The target is dTTP/UTP pyrophosphatase from Halalkalibacterium halodurans.

Target sequence: MKPLILASGSPRRKQLLEQMNVPFTVCKSTIDETFDPTFPPDEVVQQLARQKAQDVAKKHEDSFILAADTIVVFQGRILGKPATEQEARQMLSQLSDQSHEVLTGVALLHQGQVETFVETTEVRFWPLTDTEIETYLQTGEPFDKAGAYGIQGLGAYLVKELKGDYYNVVGLPLSRTVRALKVHGFSTRF

Starting binder, a nanobody numbered sequentially along its chain: EVQLVESGGGVVQPGGSLRLSCAASGFTIGDYLLYWYRQAAGIERELIASITKAGNTYYVDSVKGRFTISRDNSENTMYLQMNSLRAEDTGLYYCAAGEPKRIAFIYIVEIKYWGQGTLVTVSS

Predicted starting complex, target first:
Amino acid sequence: MKPLILASGSPRRKQLLEQMNVPFTVCKSTIDETFDPTFPPDEVVQQLARQKAQDVAKKHEDSFILAADTIVVFQGRILGKPATEQEARQMLSQLSDQSHEVLTGVALLHQGQVETFVETTEVRFWPLTDTEIETYLQTGEPFDKAGAYGIQGLGAYLVKELKGDYYNVVGLPLSRTVRALKVHGFSTRF
Amino acid sequence: EVQLVESGGGVVQPGGSLRLSCAASGFTIGDYLLYWYRQAAGIERELIASITKAGNTYYVDSVKGRFTISRDNSENTMYLQMNSLRAEDTGLYYCAAGEPKRIAFIYIVEIKYWGQGTLVTVSS
Repeated sequence: MKPLILASGSPRRKQLLEQMNVPFTVCKSTIDETFDPTFPPDEVVQQLARQKAQDVAKKHEDSFILAADTIVVFQGRILGKPATEQEARQMLSQLSDQSHEVLTGVALLHQGQVETFVETTEVRFWPLTDTEIETYLQTGEPFDKAGAYGIQGLGAYLVKELKGDYYNVVGLPLSRTVRALKVHGFSTRF
Repeated sequence: EVQLVESGGGVVQPGGSLRLSCAASGFTIGDYLLYWYRQAAGIERELIASITKAGNTYYVDSVKGRFTISRDNSENTMYLQMNSLRAEDTGLYYCAAGEPKRIAFIYIVEIKYWGQGTLVTVSS
């Protein structure tokens, strides 16, 4: 049996799979990740995850391929990564005392068969003062993350509550993904 | 001269088929997201199908399974194959080309070019 290939360059997804003692190797996809924001967000993440898995599968025909894509949705619209400090400040101000959704699309591919699913987690922020926002911006954490925050690091301070899977917010709905791997014949410890 | 020109509209009986074409000139469709919109009399123009640069497609529920959008970048043309047509499909069909755009931190699509429309009439 060929090992699992993680079709993602995300250090967070790598760490999550390592946490579950799932043996794997990494092979990043090289697709154009342009998406159509007029599509429903759940379709967007599934399509991107599928494309990444299919791209990597071209070089690894017998392997199990796992790909994922994560987006932040606020009031029905997909939020990107902040391009500037001002954008990050605006994002955090908009999310302050509000709920938003984190969606991760997962694609599992083996022997030409692909399955996709989407996991959604609702995230509620505390009301944030201007000082709290400025302090978080100075950490540098916001600038490579959709929604201008990361829940694993210092961004934990921003989050009041979650409804759903925490690991989904990190970047991979871990337990659901491992269970899906078992259904598709990948041998896991569990 | 930059334009999109639709063709292939006409009168068809319920259950019939039509194939619409949208030919671009003055720009390369390969660089764009492509759309078909439909406008029935007295109603706002509605998106019915879209296709990305990578070939991923989206359809509204009312046409899913009956309509197929495709693109031929070598011919600089987009198509809409319409099968199992219903009276409700009657209207002006517009093609459009757009690109993702970011306003502040939100992704939207900016339509850059619109066609003039081609009439489809489904009647017994």

Every structure and every effect on binding described here comes from computation, not from experiment.

Trial 1. Once V109N is introduced into the binder's CDR3, the predicted interaction with the target weakens. The valine rests against target P37 and T38, whereas the asparagine cannot be placed with confidence. A plausible reading is that a polar amide is a poor substitute for a small nonpolar group beside a proline ring. The starting design remains the template, the best design so far, on which the next change is made.

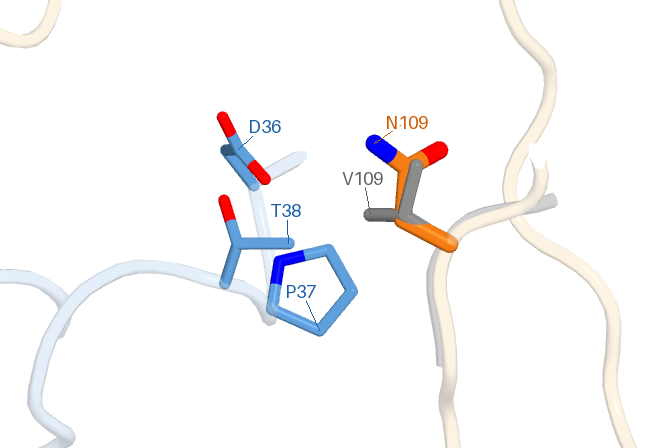
V109N beside target D36, P37 and T38, with the old side chain in gray, the new one in orange and target residues in blue. The close-ups each come from a single predicted structure, whose polar contacts are dashed; a bond that most other predictions lack is treated as absent in the text.

Trial 2. I103D in CDR3 likely makes a better binder than the template. Neither the isoleucine nor the aspartate keeps a steady contact with the target, so the contacts do not explain the gain. I103D is carried forward.

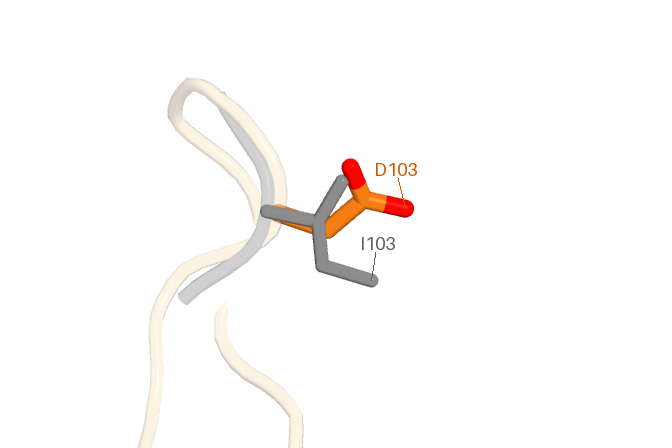
I103D, with no target residue near enough to be drawn.

Trial 3. In this model, Y58L in CDR2 appears to leave the binder worse at binding the target. The tyrosine lies across target D36, F39, E43, V44 and Q47, and the smaller leucine keeps only F39 and Q47. Binder D61 also comes close to target E43, putting negative charges side by side. Lost packing, repulsion or both could be responsible, and the template keeps Y58.

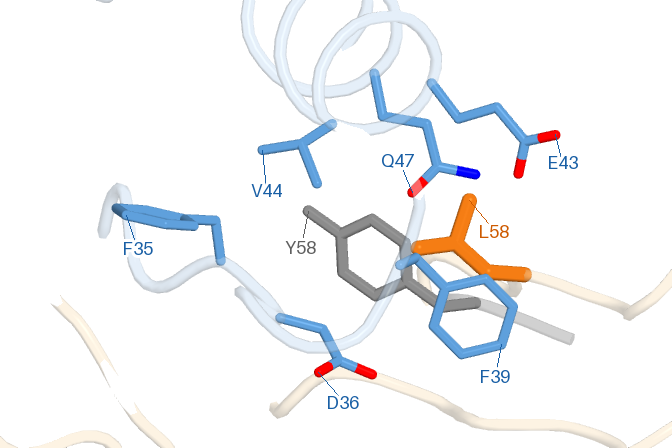
Y58L among target D36, F39, E43, V44 and Q47.

Trial 4. The predicted effect of A54R and Y58F together, both in CDR2, is negative. A54 has a backbone hydrogen bond to target Q51, while R54 instead forms a salt bridge with target D32. Binder K53 loses its own bridge to D32, so the arginine seems to take over a partner already in use. F58, lacking the hydroxyl, gives up target E43 and picks up F35 and L48.

Elsewhere, binder T52 gains a hydrogen bond to target T34, binder N56 bonds to the backbone of target D32 and T34, and binder Y107 comes away from target I78 and L79. New hydrogen bonds evidently do not guarantee a better design. Neither change can be blamed alone, and both are dropped.

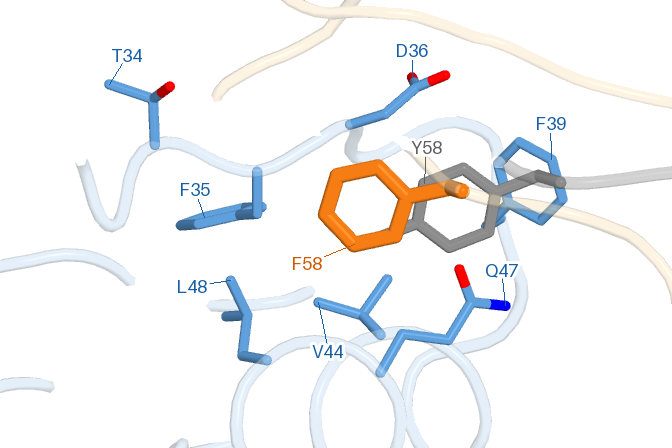
Y58F among target F35, D36, F39, V44, Q47 and L48.

Trial 5. Carrying A104G in CDR3, the binder is expected to attach about as firmly as before. The alanine only grazes target E87 and Q90, and the glycine still grazes E87. Binder F105 loses contact with target Q94 at no evident cost. The methyl group seems to contribute little, and the template keeps A104.

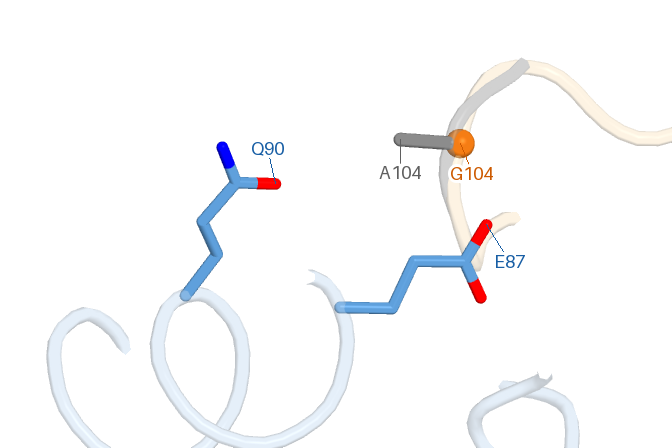
A104G near target E87 and Q90.

Trial 6. Once Y107V is introduced into CDR3, the modelled interaction weakens. The tyrosine spans two target loops, touching F35 and P37 in one and I78, L79 and G80 in the other. Valine packs against only the first, although its backbone hydrogen-bonds to that of target I78. The reach of the large ring probably matters here, and Y107 stays.

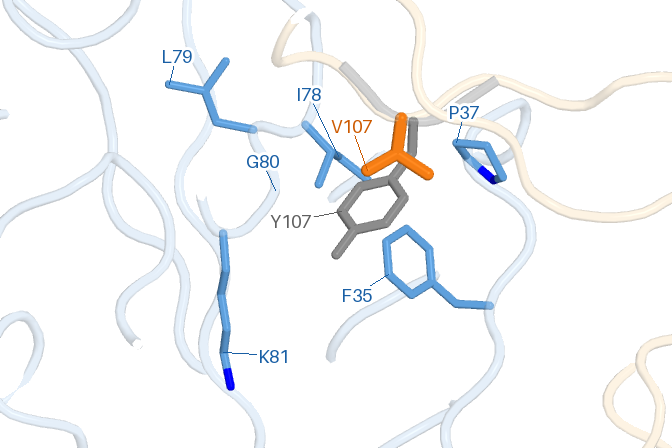
Y107V with target F35, P37, I78, L79 and G80.

Trial 7. T57S in CDR2 gives a binder likely on par with the template. Threonine and serine both just brush target Q47, which suggests that the lost methyl group does little at the interface. The change is not kept.

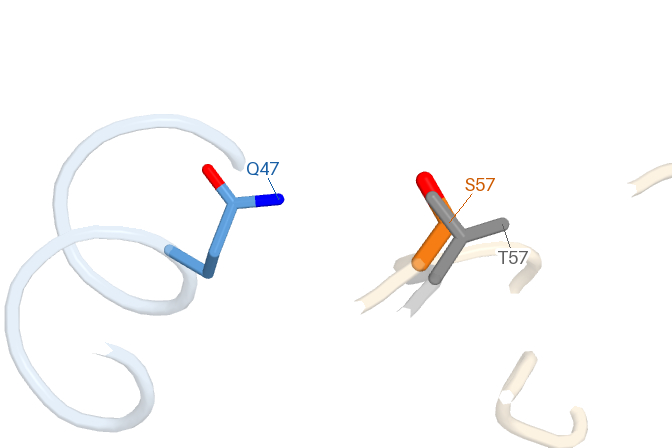
T57S near target Q47.

Trial 8. In this model, Y58R appears to leave the binder far better at binding the target. The tyrosine's broad contact with target D36, F39, E43, V44 and Q47 gives way to arginine packing against F39 and P40. Contacts also appear in all three CDRs: binder L33 meets target F35, binder A54 meets target Q51, and binder P100 meets target P37. A flexible, positive side chain may suit this acidic neighborhood and let the whole binder settle more closely, even though it touches fewer residues itself. R58 enters the template.

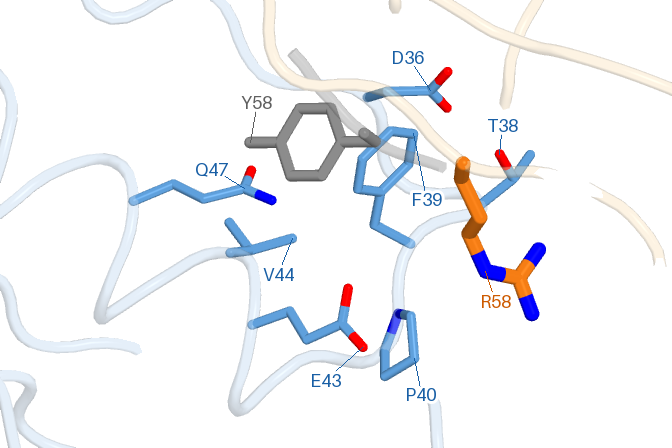
Y58R among target D36, F39, P40, E43, V44 and Q47.

Trial 9. The computed effect of P100L and R102L together, both in CDR3, is positive. L100 keeps the proline's contacts with target T34 and P37 and adds F35, a natural partner for a nonpolar side chain. R102 has a salt bridge with target E87 and a hydrogen bond to the backbone of target K81; L102 loses both and merely skims G80 and K81. Binder L33 gains target T34, and binder F105 trades target L79 for E87.

Better packing may outweigh the lost polar bonds, which are often worth little where water competes for them, but the trial does not separate the two changes. Both are carried forward.

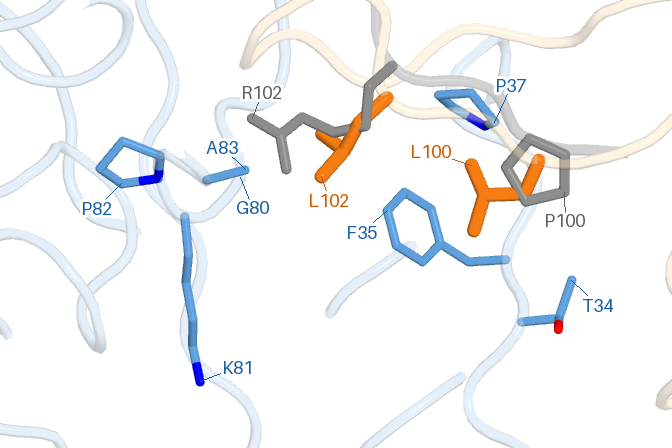
P100L and R102L with target T34, F35, P37, G80 and K81.

Trial 10. Carrying L100N and L102Y, the binder is predicted to attach far less firmly. N100 hydrogen-bonds to the backbone of target F35 and still touches P37, but loses the leucine's packing against T34 and F35. Y102 makes closer contact than L102, lying against target G80 and bonding to the backbone of K81. Binder V109 gains target T38, while binder L33 loses T34. The new bonds may not repay the cost of stripping water from polar groups and losing nonpolar contact, though either change could be at fault. Both leucines stay.

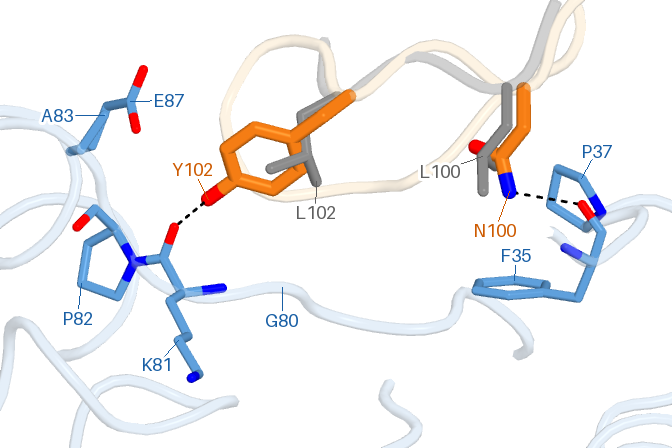
L100N and L102Y with target F35, P37, G80 and K81.

Trial 11. Once N56L is introduced into CDR2, the predicted interaction weakens. The asparagine sits against Q47 and hydrogen-bonds to Q51, both in a helical part of the target. Leucine, of similar size, keeps the Q47 contact but cannot form the bond, and binder A54 also loses touch with Q51. This polar patch seems to reward an amide, so the template keeps N56.

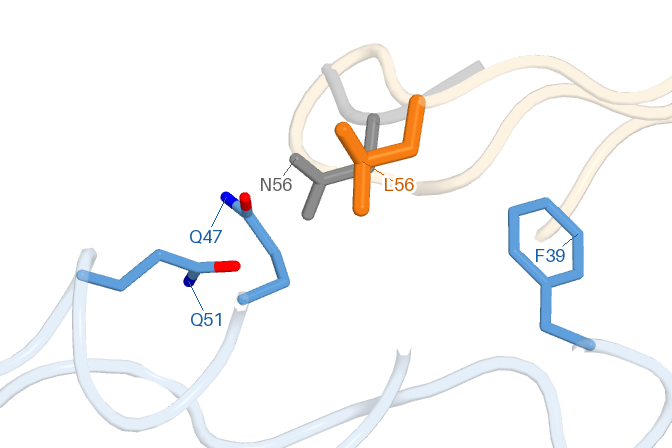
N56L beside target F39, Q47 and Q51.

Trial 12. R58W likely makes a poorer binder than the template. In the current template, R58 forms a salt bridge with target E43 as well as lying against F39 and P40. Tryptophan retains only F39, and binder S50 loses its own contact with that residue. Bulk apparently cannot stand in for the arginine's charge and flexibility, and R58 stays.

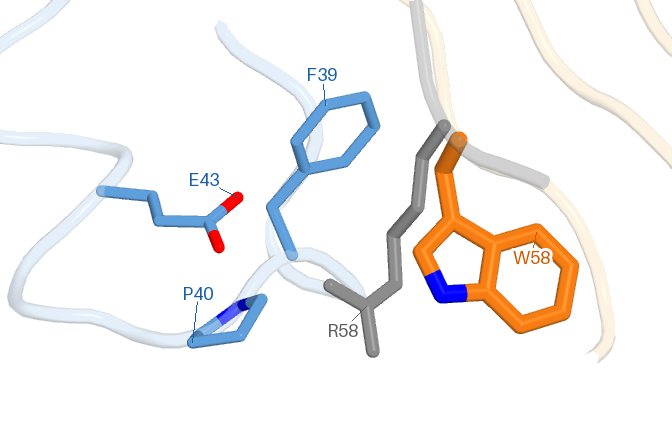
R58W beside target F39, P40 and E43.

Trial 13. In this model, N56G appears to leave the binder much worse at binding the target. Glycine has only glancing contact with target F39, Q47 and Q51, losing both the packing against Q47 and the bond to Q51. Since leucine keeps that packing and costs less, both of the asparagine's roles probably count. Glycine may also loosen CDR2. The template is unchanged.

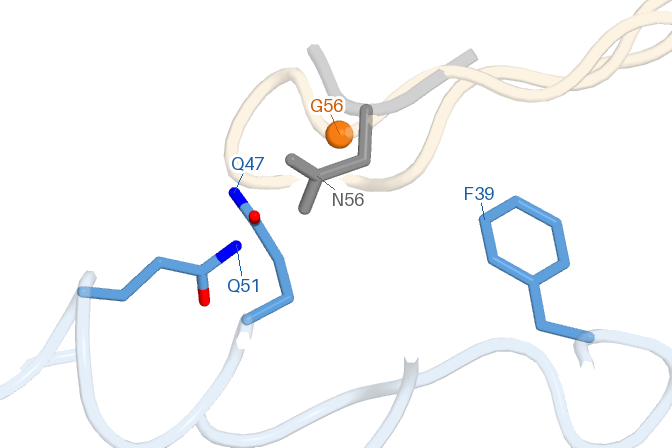
N56G beside target F39, Q47 and Q51.

Trial 14. The predicted effect of F105M in CDR3 is about neutral. Both residues form a backbone-to-backbone hydrogen bond with target G80 and lie against E87 and M91. Methionine gives up target Q90 but reaches K81, P82, G147 and A148, and binder L102 settles against G80. The wider contact brings no clear gain, suggesting that either large nonpolar side chain can fill this site. The template keeps F105.

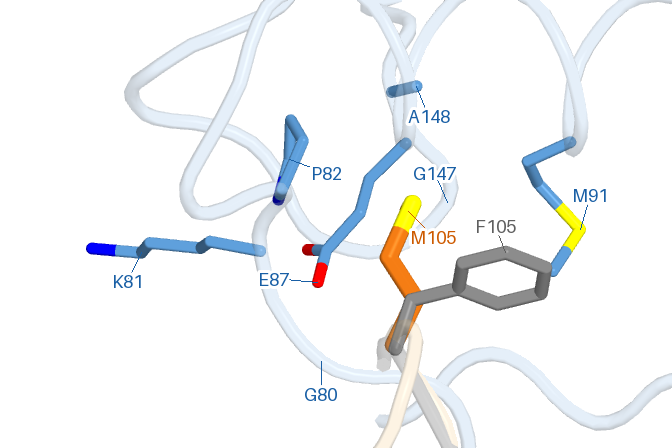
F105M among target G80, K81, P82, E87, M91, G147 and A148.

Trial 15. Carrying R58L and L100Q, the binder is expected to attach much less firmly. L58 touches target F39 but loses P40 and the salt bridge with E43. Q100 keeps target T34 and F35 and bonds to the F35 backbone, but loses P37. Binder S50 swaps its contact with target F39 for a hydrogen bond to D36, and binder A54 leaves target Q51. The loss cannot be divided between the changes, although each echoes an earlier setback, in trials 3 and 10. Neither is kept.

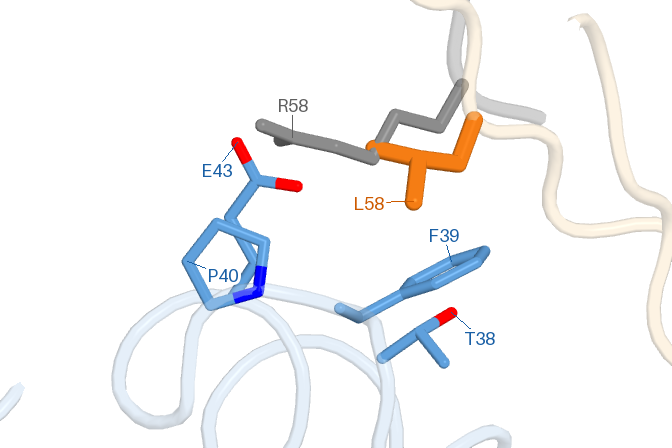
R58L beside target T38, F39, P40 and E43.

Trial 16. Once R58F is introduced, the modelled interaction weakens sharply. Phenylalanine covers target D36, F39, E43, V44 and Q47, as the original tyrosine does, but lacks the P40 contact and the salt bridge with E43. Binder S50 and A54 also lose target F39 and Q51, respectively. This nearly reverses trial 8, and supports the inference that charge and fit matter more here than breadth of contact. R58 stays.

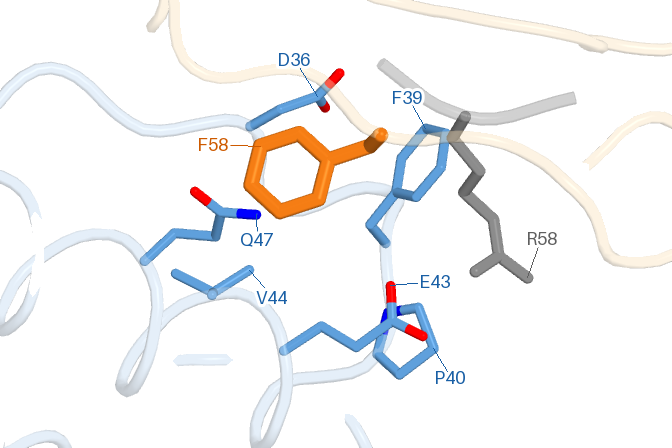
R58F among target D36, F39, P40, E43, V44 and Q47.

The best design overall is the template from trial 9, carrying I103D, Y58R, P100L and R102L. It is predicted to bind far better than the starting design, and its interface is modelled with confidence.

Final sequence: EVQLVESGGGVVQPGGSLRLSCAASGFTIGDYLLYWYRQAAGIERELIASITKAGNTRYVDSVKGRFTISRDNSENTMYLQMNSLRAEDTGLYYCAAGELKLDAFIYIVEIKYWGQGTLVTVSS

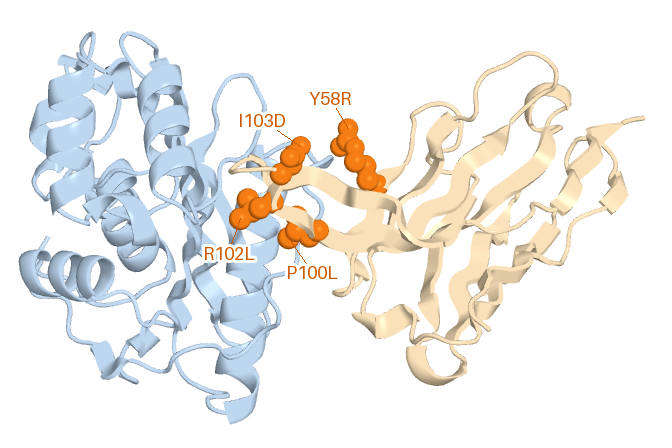
The whole final complex, with the target in pale blue, the binder in pale orange and the side chains that differ from the start as orange spheres.

Against this target, the predictions favor polar and charged side chains at key points in CDR2. Arginine is the best residue tried at binder position 58, where it lies along target F39 and P40 and pairs with E43. Asparagine is preferred at position 56, meeting target Q47 and Q51. Binder K53 pairs with target D32, and in CDR1, L33 covers target T34 to D36 while binder Y35 bonds to D36, though none of these three is tested directly.

In CDR3, the predictions favor nonpolar packing around target F35 and P37: a large ring at binder position 107, valine over asparagine at 109 and, on the evidence of paired changes only, leucine at 100 alongside leucine at 102. Position 105 accepts phenylalanine or methionine against target M91, with its backbone bonded to G80. Aspartate is favored over isoleucine at binder position 103 for no visible reason, and small trims at 57 and 104 make little difference.

The predictions argue against leucine or aromatic rings at binder position 58, against removing the amide at 56, and against shrinking 107. They also caution against trading nonpolar packing on the target's F35 and P37 for an extra hydrogen bond.